Target, a bacterial acyl carrier protein: MNDQMSLSNEIQTKVNDLFIKGFEIPSEKLTPTASLYEDLGLDSLDAVDMLVHLEETFKIKVDGERLMEVRTLQNVYDLVAEVARNAGSETVAQHAPALTANV

Starting design, an 81-residue minibinder: HPPIPELVEDERIRNILEKIMIYMEKLGVKIYNFIIRGKNEIAIRGKISKEEVEKVKEEFKDYAEIKRSKYGNILIIFKEQ

The site is a mostly helical surface of the target, where the hydrophobic side chains of Leu45, Val48, Leu51 and Val52 lie among acidic residues. The starting binder meets it with a β-sheet. Binder Ile35, Ala43 and Arg45 rest against target Leu51, Val48 and Val52, respectively, and binder Leu75 covers target Ser44 and Leu45. Hydrogen bonds run from binder Arg37 to target Ser44, from binder Ser69 and Asn73 to target Asp49, and from the binder loop residues Lys70 and Tyr71 to the backbone of target Gly22.

All structures and outcomes described here are computed predictions, untested by experiment. Substitutions are always in the binder, and each mutant is made from, and compared with, the best design so far.

The mutant L7R/R68F/L75F ranks lower than the starting design. It yields no reliable bound pose, so its contacts cannot be described. Of the replaced residues, only Leu75 is well engaged, whereas Leu7 and Arg68 merely graze target Glu65 and Leu45. A phenyl ring may be too bulky at position 75, but the other substitutions could also be responsible.

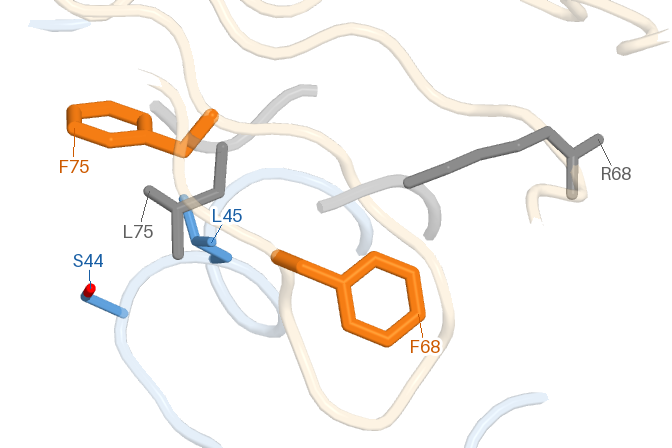
L75F and R68F near target Ser44 and Leu45, with old side chains in gray, new ones in orange and target residues in blue. Only one of the repeated predictions is pictured each time, with dashes for its possible hydrogen bonds; only those that persist from model to model count as bonds in the text.

R37N with K70M is predicted to be deleterious. The pair replaces the side chains that hydrogen-bond to target Ser44 and Gly22, and the binder can no longer be placed with confidence. Removing two positive charges opposite an acidic surface is a plausible cause, although their effects cannot be separated.

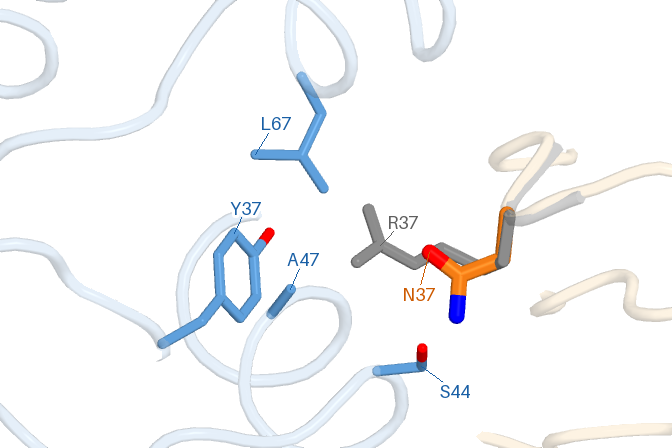
R37N laid onto the earlier design's pose, with target Tyr37, Ser44, Ala47 and Leu67.

Combining R37H, K47E and S69A lowers the rank. The bound arrangement is again uncertain. In the starting design, binder Ser69 leans on target Leu45 and hydrogen-bonds to target Asp49 through a hydroxyl that alanine lacks. Binder Lys47 has no stable contact, but reversing its charge while replacing Arg37 makes the binder more negative, which may also suit this site poorly.

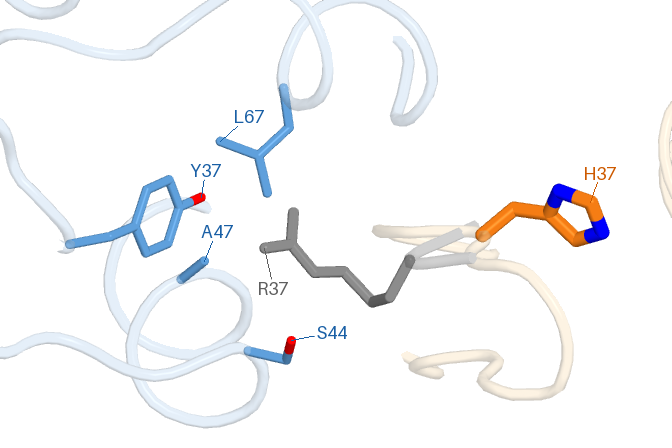
R37H superimposed on the earlier design's pose, with target Tyr37, Ser44, Ala47 and Leu67.

M24L/R37M/K67R ranks higher and becomes the best design so far. Binder position 37 trades its hydrogen bond to target Ser44 for hydrophobic contact with target Val48 and Leu67, so that bond is evidently dispensable in the model. Where binder Lys67 only brushes target Leu45, Arg67 lies against it and forms a salt bridge with target Asp43. Position 24, in the binder's first helix, has no steady contact before or after. Both interface changes are plausible contributors, and all three substitutions are carried forward.

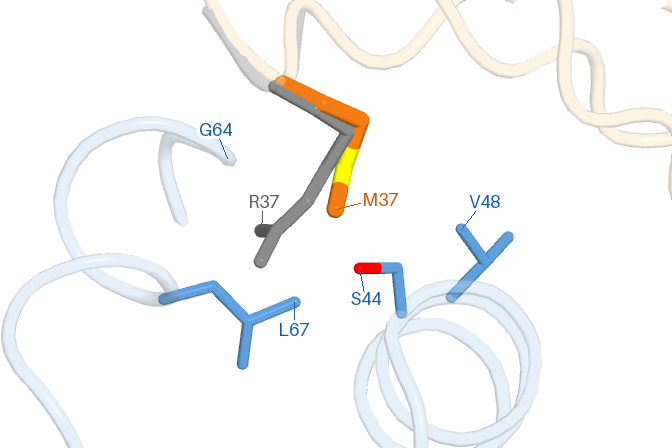
R37M with the old binder laid onto the new pose, showing target Ser44, Val48, Gly64 and Leu67.

R45V alone is predicted to be beneficial and is retained. Valine keeps the contact with target Val52 but gives up arginine's packing and salt bridge with target Glu56. Elsewhere, binder Ile36 gains contact with target Glu65, and binder Met37 with target Ala47 and Met68. A compact β-branched residue suits a strand and may let the sheet settle more closely, outweighing the lost ion pair.

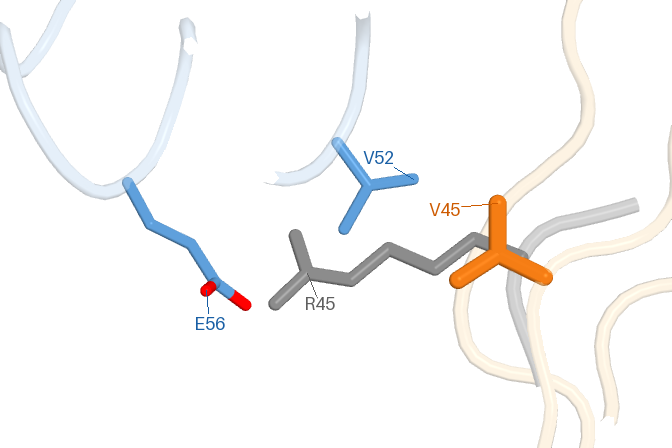
R45V beside target Val52 and Glu56.

With K70D, the design ranks lower. Lysine's hydrogen bond to the backbone of target Gly22 disappears, and aspartate finds no lasting partner. The first strand also changes its contacts: binder Ile36 loses its packing and backbone hydrogen bond with target Glu65, while binder Met37 leaves target Ala47 and touches Ser44 and Leu67. A carboxylate cannot donate a hydrogen bond, and repulsion from nearby target Glu24 may add to the cost.

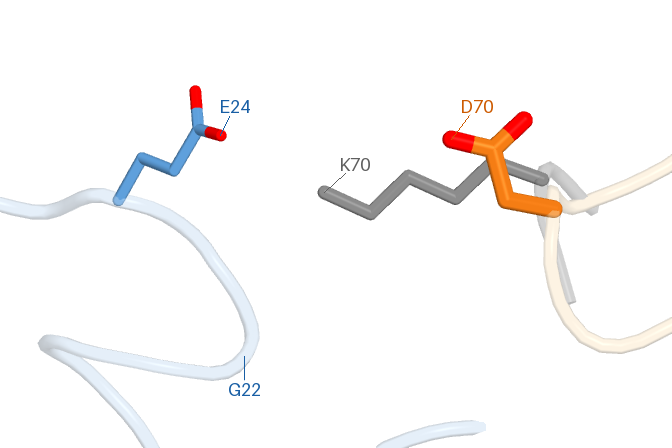
K70D with target Gly22 and Glu24.

The pair K70R/L75K is predicted to be neutral and is not kept. Binder position 70 exchanges its bond to target Gly22 for a backbone hydrogen bond to target Asp49, which binder Tyr71 also gains. Binder Lys75 hydrogen-bonds to target Ser44 and touches Val48, in place of leucine's packing against Ser44 and Leu45. Lysine's flexible aliphatic stem may partly stand in for leucine, or the two substitutions may offset each other.

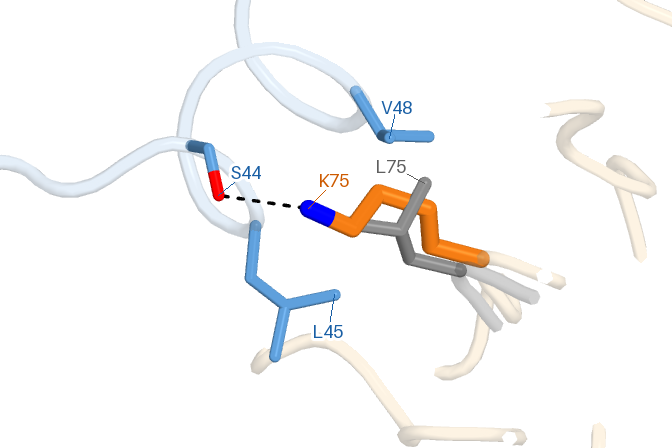
L75K with target Ser44, Leu45 and Val48.

The single substitution R68I is predicted to be deleterious. Arginine and isoleucine alike make only glancing contact with target Leu45 from the binder's third strand, so the contacts do not explain the result.

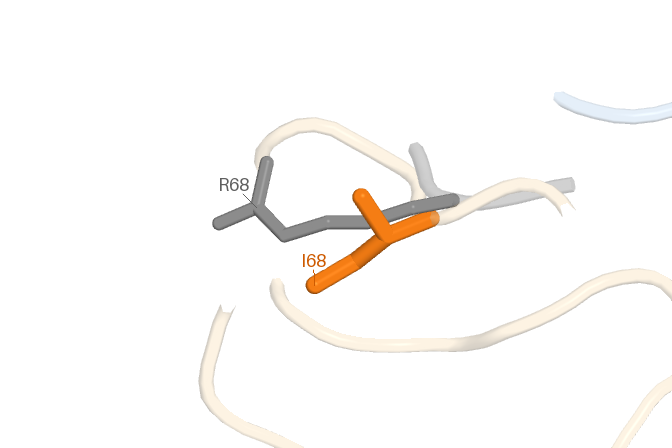
R68I, with no target residue close enough to be drawn.

I35Y leaves the rank about the same. Tyrosine preserves the contact with target Leu51 and extends to target Glu55, adding packing and a hydrogen bond. A polar contact at the rim has to compete with water, which may be why it brings no clear gain. Isoleucine stays.

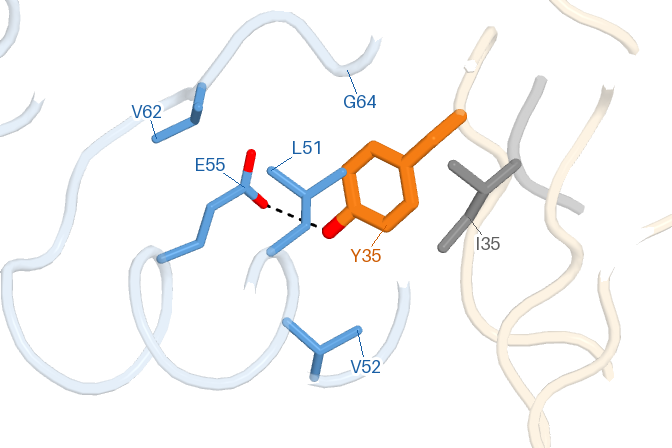
I35Y among target Leu51, Val52, Glu55, Val62 and Gly64.

L7D together with I77T ranks higher, and both enter the best design so far. Neither binder position, 7 in a loop or 77 in the fourth strand, touches the target consistently before or after. The contacts therefore offer no explanation. Replacing two hydrophobic side chains with polar ones might act through the binder's own structure, but neither substitution can be singled out.

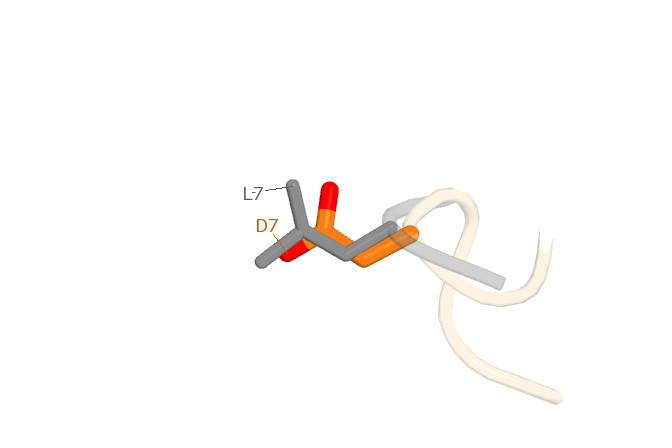
L7D, with no target residue near enough to show.

For N15K/G38K/E59K the predicted effect is neutral, and the mutant is set aside. Positions 15 and 59 lie in the binder's helices and have no steady contact with the target. Binder Gly38 skims target Glu65, and lysine extends this to Ser44 and Met68 without engaging any of them firmly. Extra positive charge thus seems insufficient by itself, even against an acidic target.

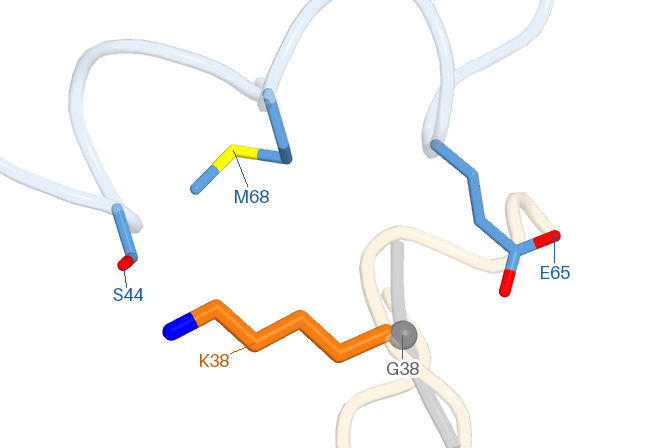
G38K near target Ser44, Glu65 and Met68.

R68Q ranks lower than the best design so far. Glutamine, like arginine, scarcely reaches target Leu45. However, the adjacent binder Arg67 loses its salt bridge with target Asp43, while the backbones of binder Lys70 and Tyr71 gain hydrogen bonds to target Asp49. Arg68 may help indirectly by positioning this strand and loop, although the lost bridge cannot account for R68I, which shows no such change.

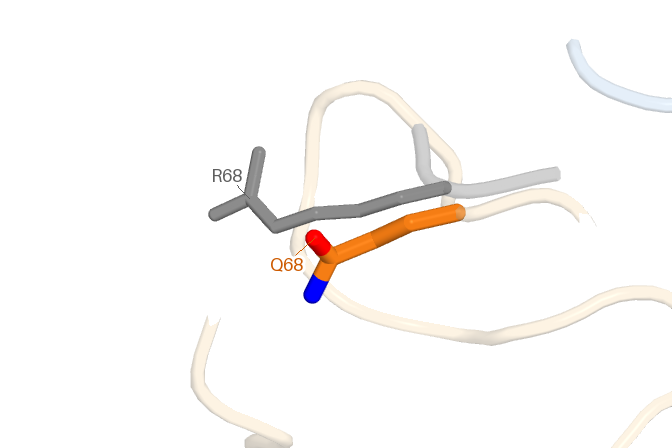
R68Q, with no target residue within drawing distance.

A deleterious effect is predicted for R67K with Y71K. Lysine at position 67 still lies against target Leu45 but makes no salt bridge to Asp43. At position 71, lysine contacts target Asp49, including through a backbone hydrogen bond, but lacks tyrosine's contacts with target Gly22 and His53. Binder Lys70 also shifts its bond from Gly22 to Asp49. Losses at either substituted position could underlie the result.

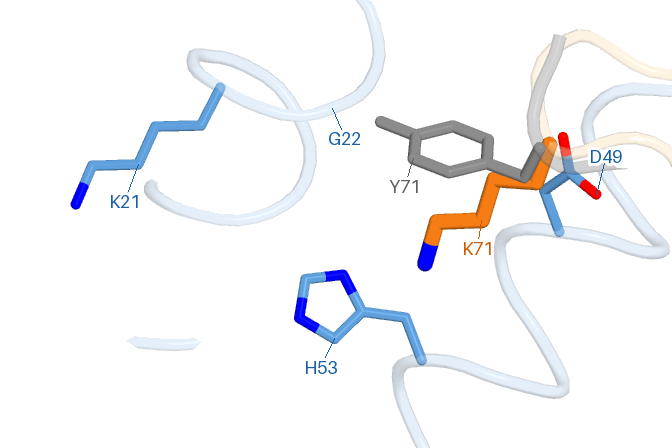
Y71K with target Lys21, Gly22, Asp49 and His53.

N33D/G38K/G46S ranks about level with the best design so far and is not carried forward. Binder position 33, previously out of contact, gains a salt bridge with target Lys61 but also approaches the like charge of target Glu55, and these effects may cancel. Binder Lys38 again makes only marginal contacts, and position 46 stays unengaged. Binder Lys70 loses its hydrogen bond to target Gly22, suggesting that this bond alone is not decisive.

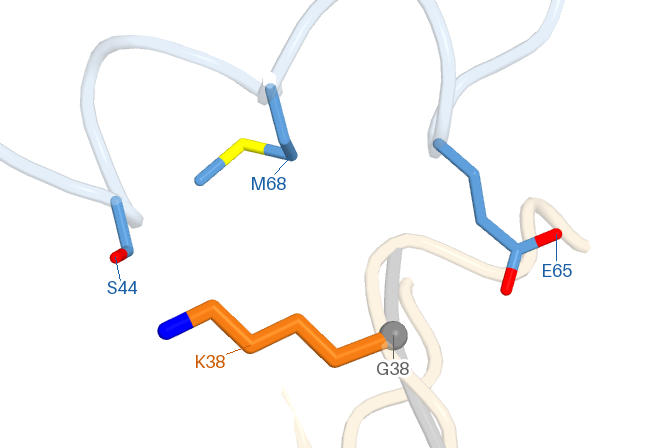
G38K in this mutant, with target Ser44, Glu65 and Met68.

Together, R68A, K70Q and L75K are predicted to be deleterious. In the best design so far, binder Lys70 both bonds to target Gly22 and forms a salt bridge with target Glu24; glutamine does neither. Binder Lys75 keeps leucine's contacts with target Ser44, Leu45 and Val48 and adds a hydrogen bond to Ser44, while position 68 remains peripheral. Given the earlier mutants, the losses of Lys70 and Arg68 are the likelier causes.

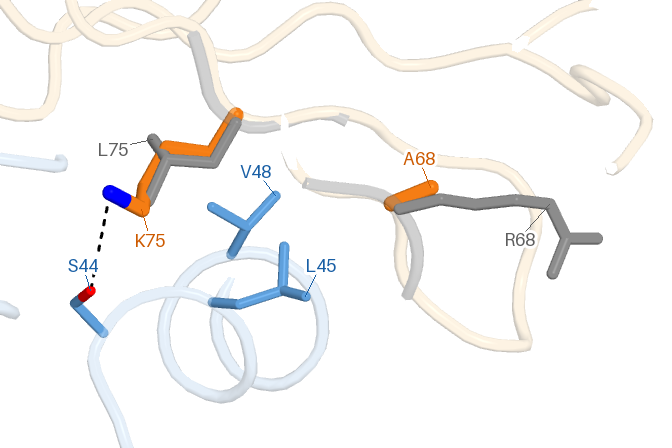
L75K and R68A with target Ser44, Leu45 and Val48.

Y71F lowers the rank. Phenylalanine sits against target Leu18, Gly22 and Asp49 and bonds to Asp49 through its backbone, but tyrosine's hydrogen bond to Gly22 and its contact with target His53 are gone. Since only a hydroxyl is removed, that group probably helps to anchor and orient the ring.

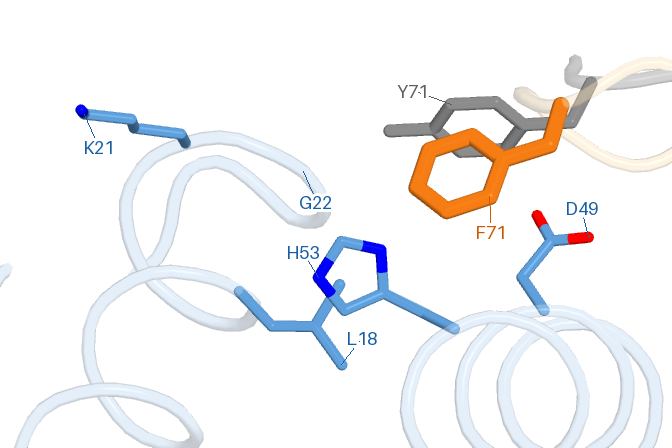
Y71F among target Leu18, Lys21, Gly22, Asp49 and His53.

The prediction for I35T is deleterious. Both side chains touch target Leu51, so the partner is unchanged. Threonine is smaller and more polar and presumably covers the leucine less well, a reading consistent with the tolerance of the larger tyrosine here.

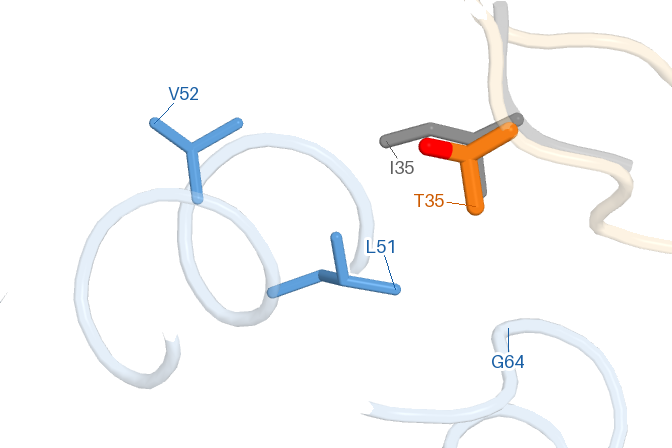
I35T with target Leu51, Val52 and Gly64.

The R68M/Y71H mutant ranks lower. Histidine retains tyrosine's contacts, adds packing with target Gly22 and Phe23, and hydrogen-bonds to target His53 and, through its backbone, Asp49. Binder Met68 stays marginal, but binder Arg67 loses its salt bridge to target Asp43, as in R68Q, and binder Lys70 loses its bond to Gly22. The cost of replacing Arg68 may therefore mask whatever histidine does alone.

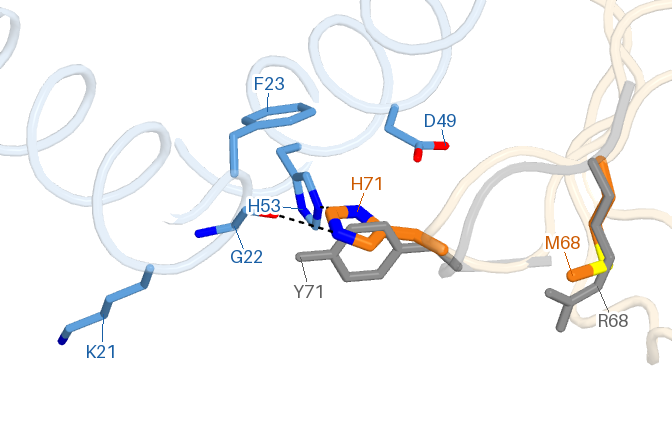
Y71H and R68M with target Lys21, Gly22, Phe23, Asp49 and His53.

E41W with L75Y is predicted to be strongly deleterious. No dependable model of the complex emerges. Before substitution, binder Glu41 only grazes target Ser44, whereas binder Leu75 fits against target Ser44, Leu45 and Val48. Both mutants with an aromatic residue at position 75 lack a reliable pose, which suggests crowding, though neither isolates that change and the bulky tryptophan may contribute here.

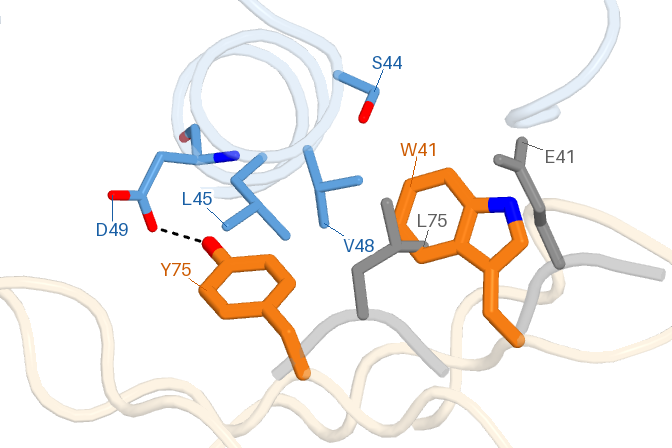
L75Y and E41W with target Ser44, Leu45, Val48 and Asp49.

The best design overall carries L7D, M24L, R37M, R45V, K67R and I77T. It ranks far higher than the starting design, and its interface is predicted with confidence.

Final sequence: HPPIPEDVEDERIRNILEKIMIYLEKLGVKIYNFIIMGKNEIAIVGKISKEEVEKVKEEFKDYAEIRRSKYGNILITFKEQ

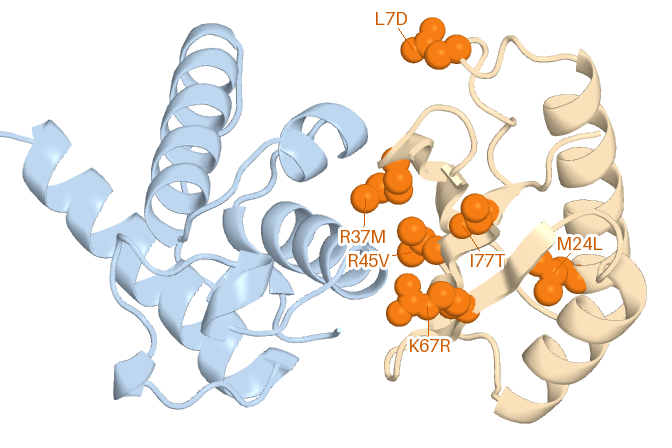
The final complex, with the target in pale blue, the binder in pale orange and side chains that differ from the start as orange spheres.

Against this target, the predictions favor a sheet with a hydrophobic face of modest bulk. Binder position 35 prefers a sizeable, largely nonpolar side chain over target Leu51. Binder Met37 spans target Ala47, Val48, Gly64 and Met68, and binder Ile36 makes a backbone-to-backbone hydrogen bond with target Glu65. Compact binder residues Ala43 and Val45 meet target Val48 and Val52, while binder Leu75 covers target Ser44, Leu45 and Val48.

Around this face, the favored polar groups have specific partners. Binder Arg67 and Lys70 pair with target Asp43 and Glu24, binder Ser69 and Asn73 hydrogen-bond to target Asp49, and the hydroxyl of binder Tyr71 reaches the backbone of target Gly22. Binder Arg68 is best retained despite its slight contact, since every mutant replacing it ranks lower. The predictions argue against aspartate at position 70, a small polar residue at 35, phenylalanine at 71 and, less certainly, aromatic bulk at 75. Added rim contacts and positive charges without a firm partner bring no clear predicted benefit.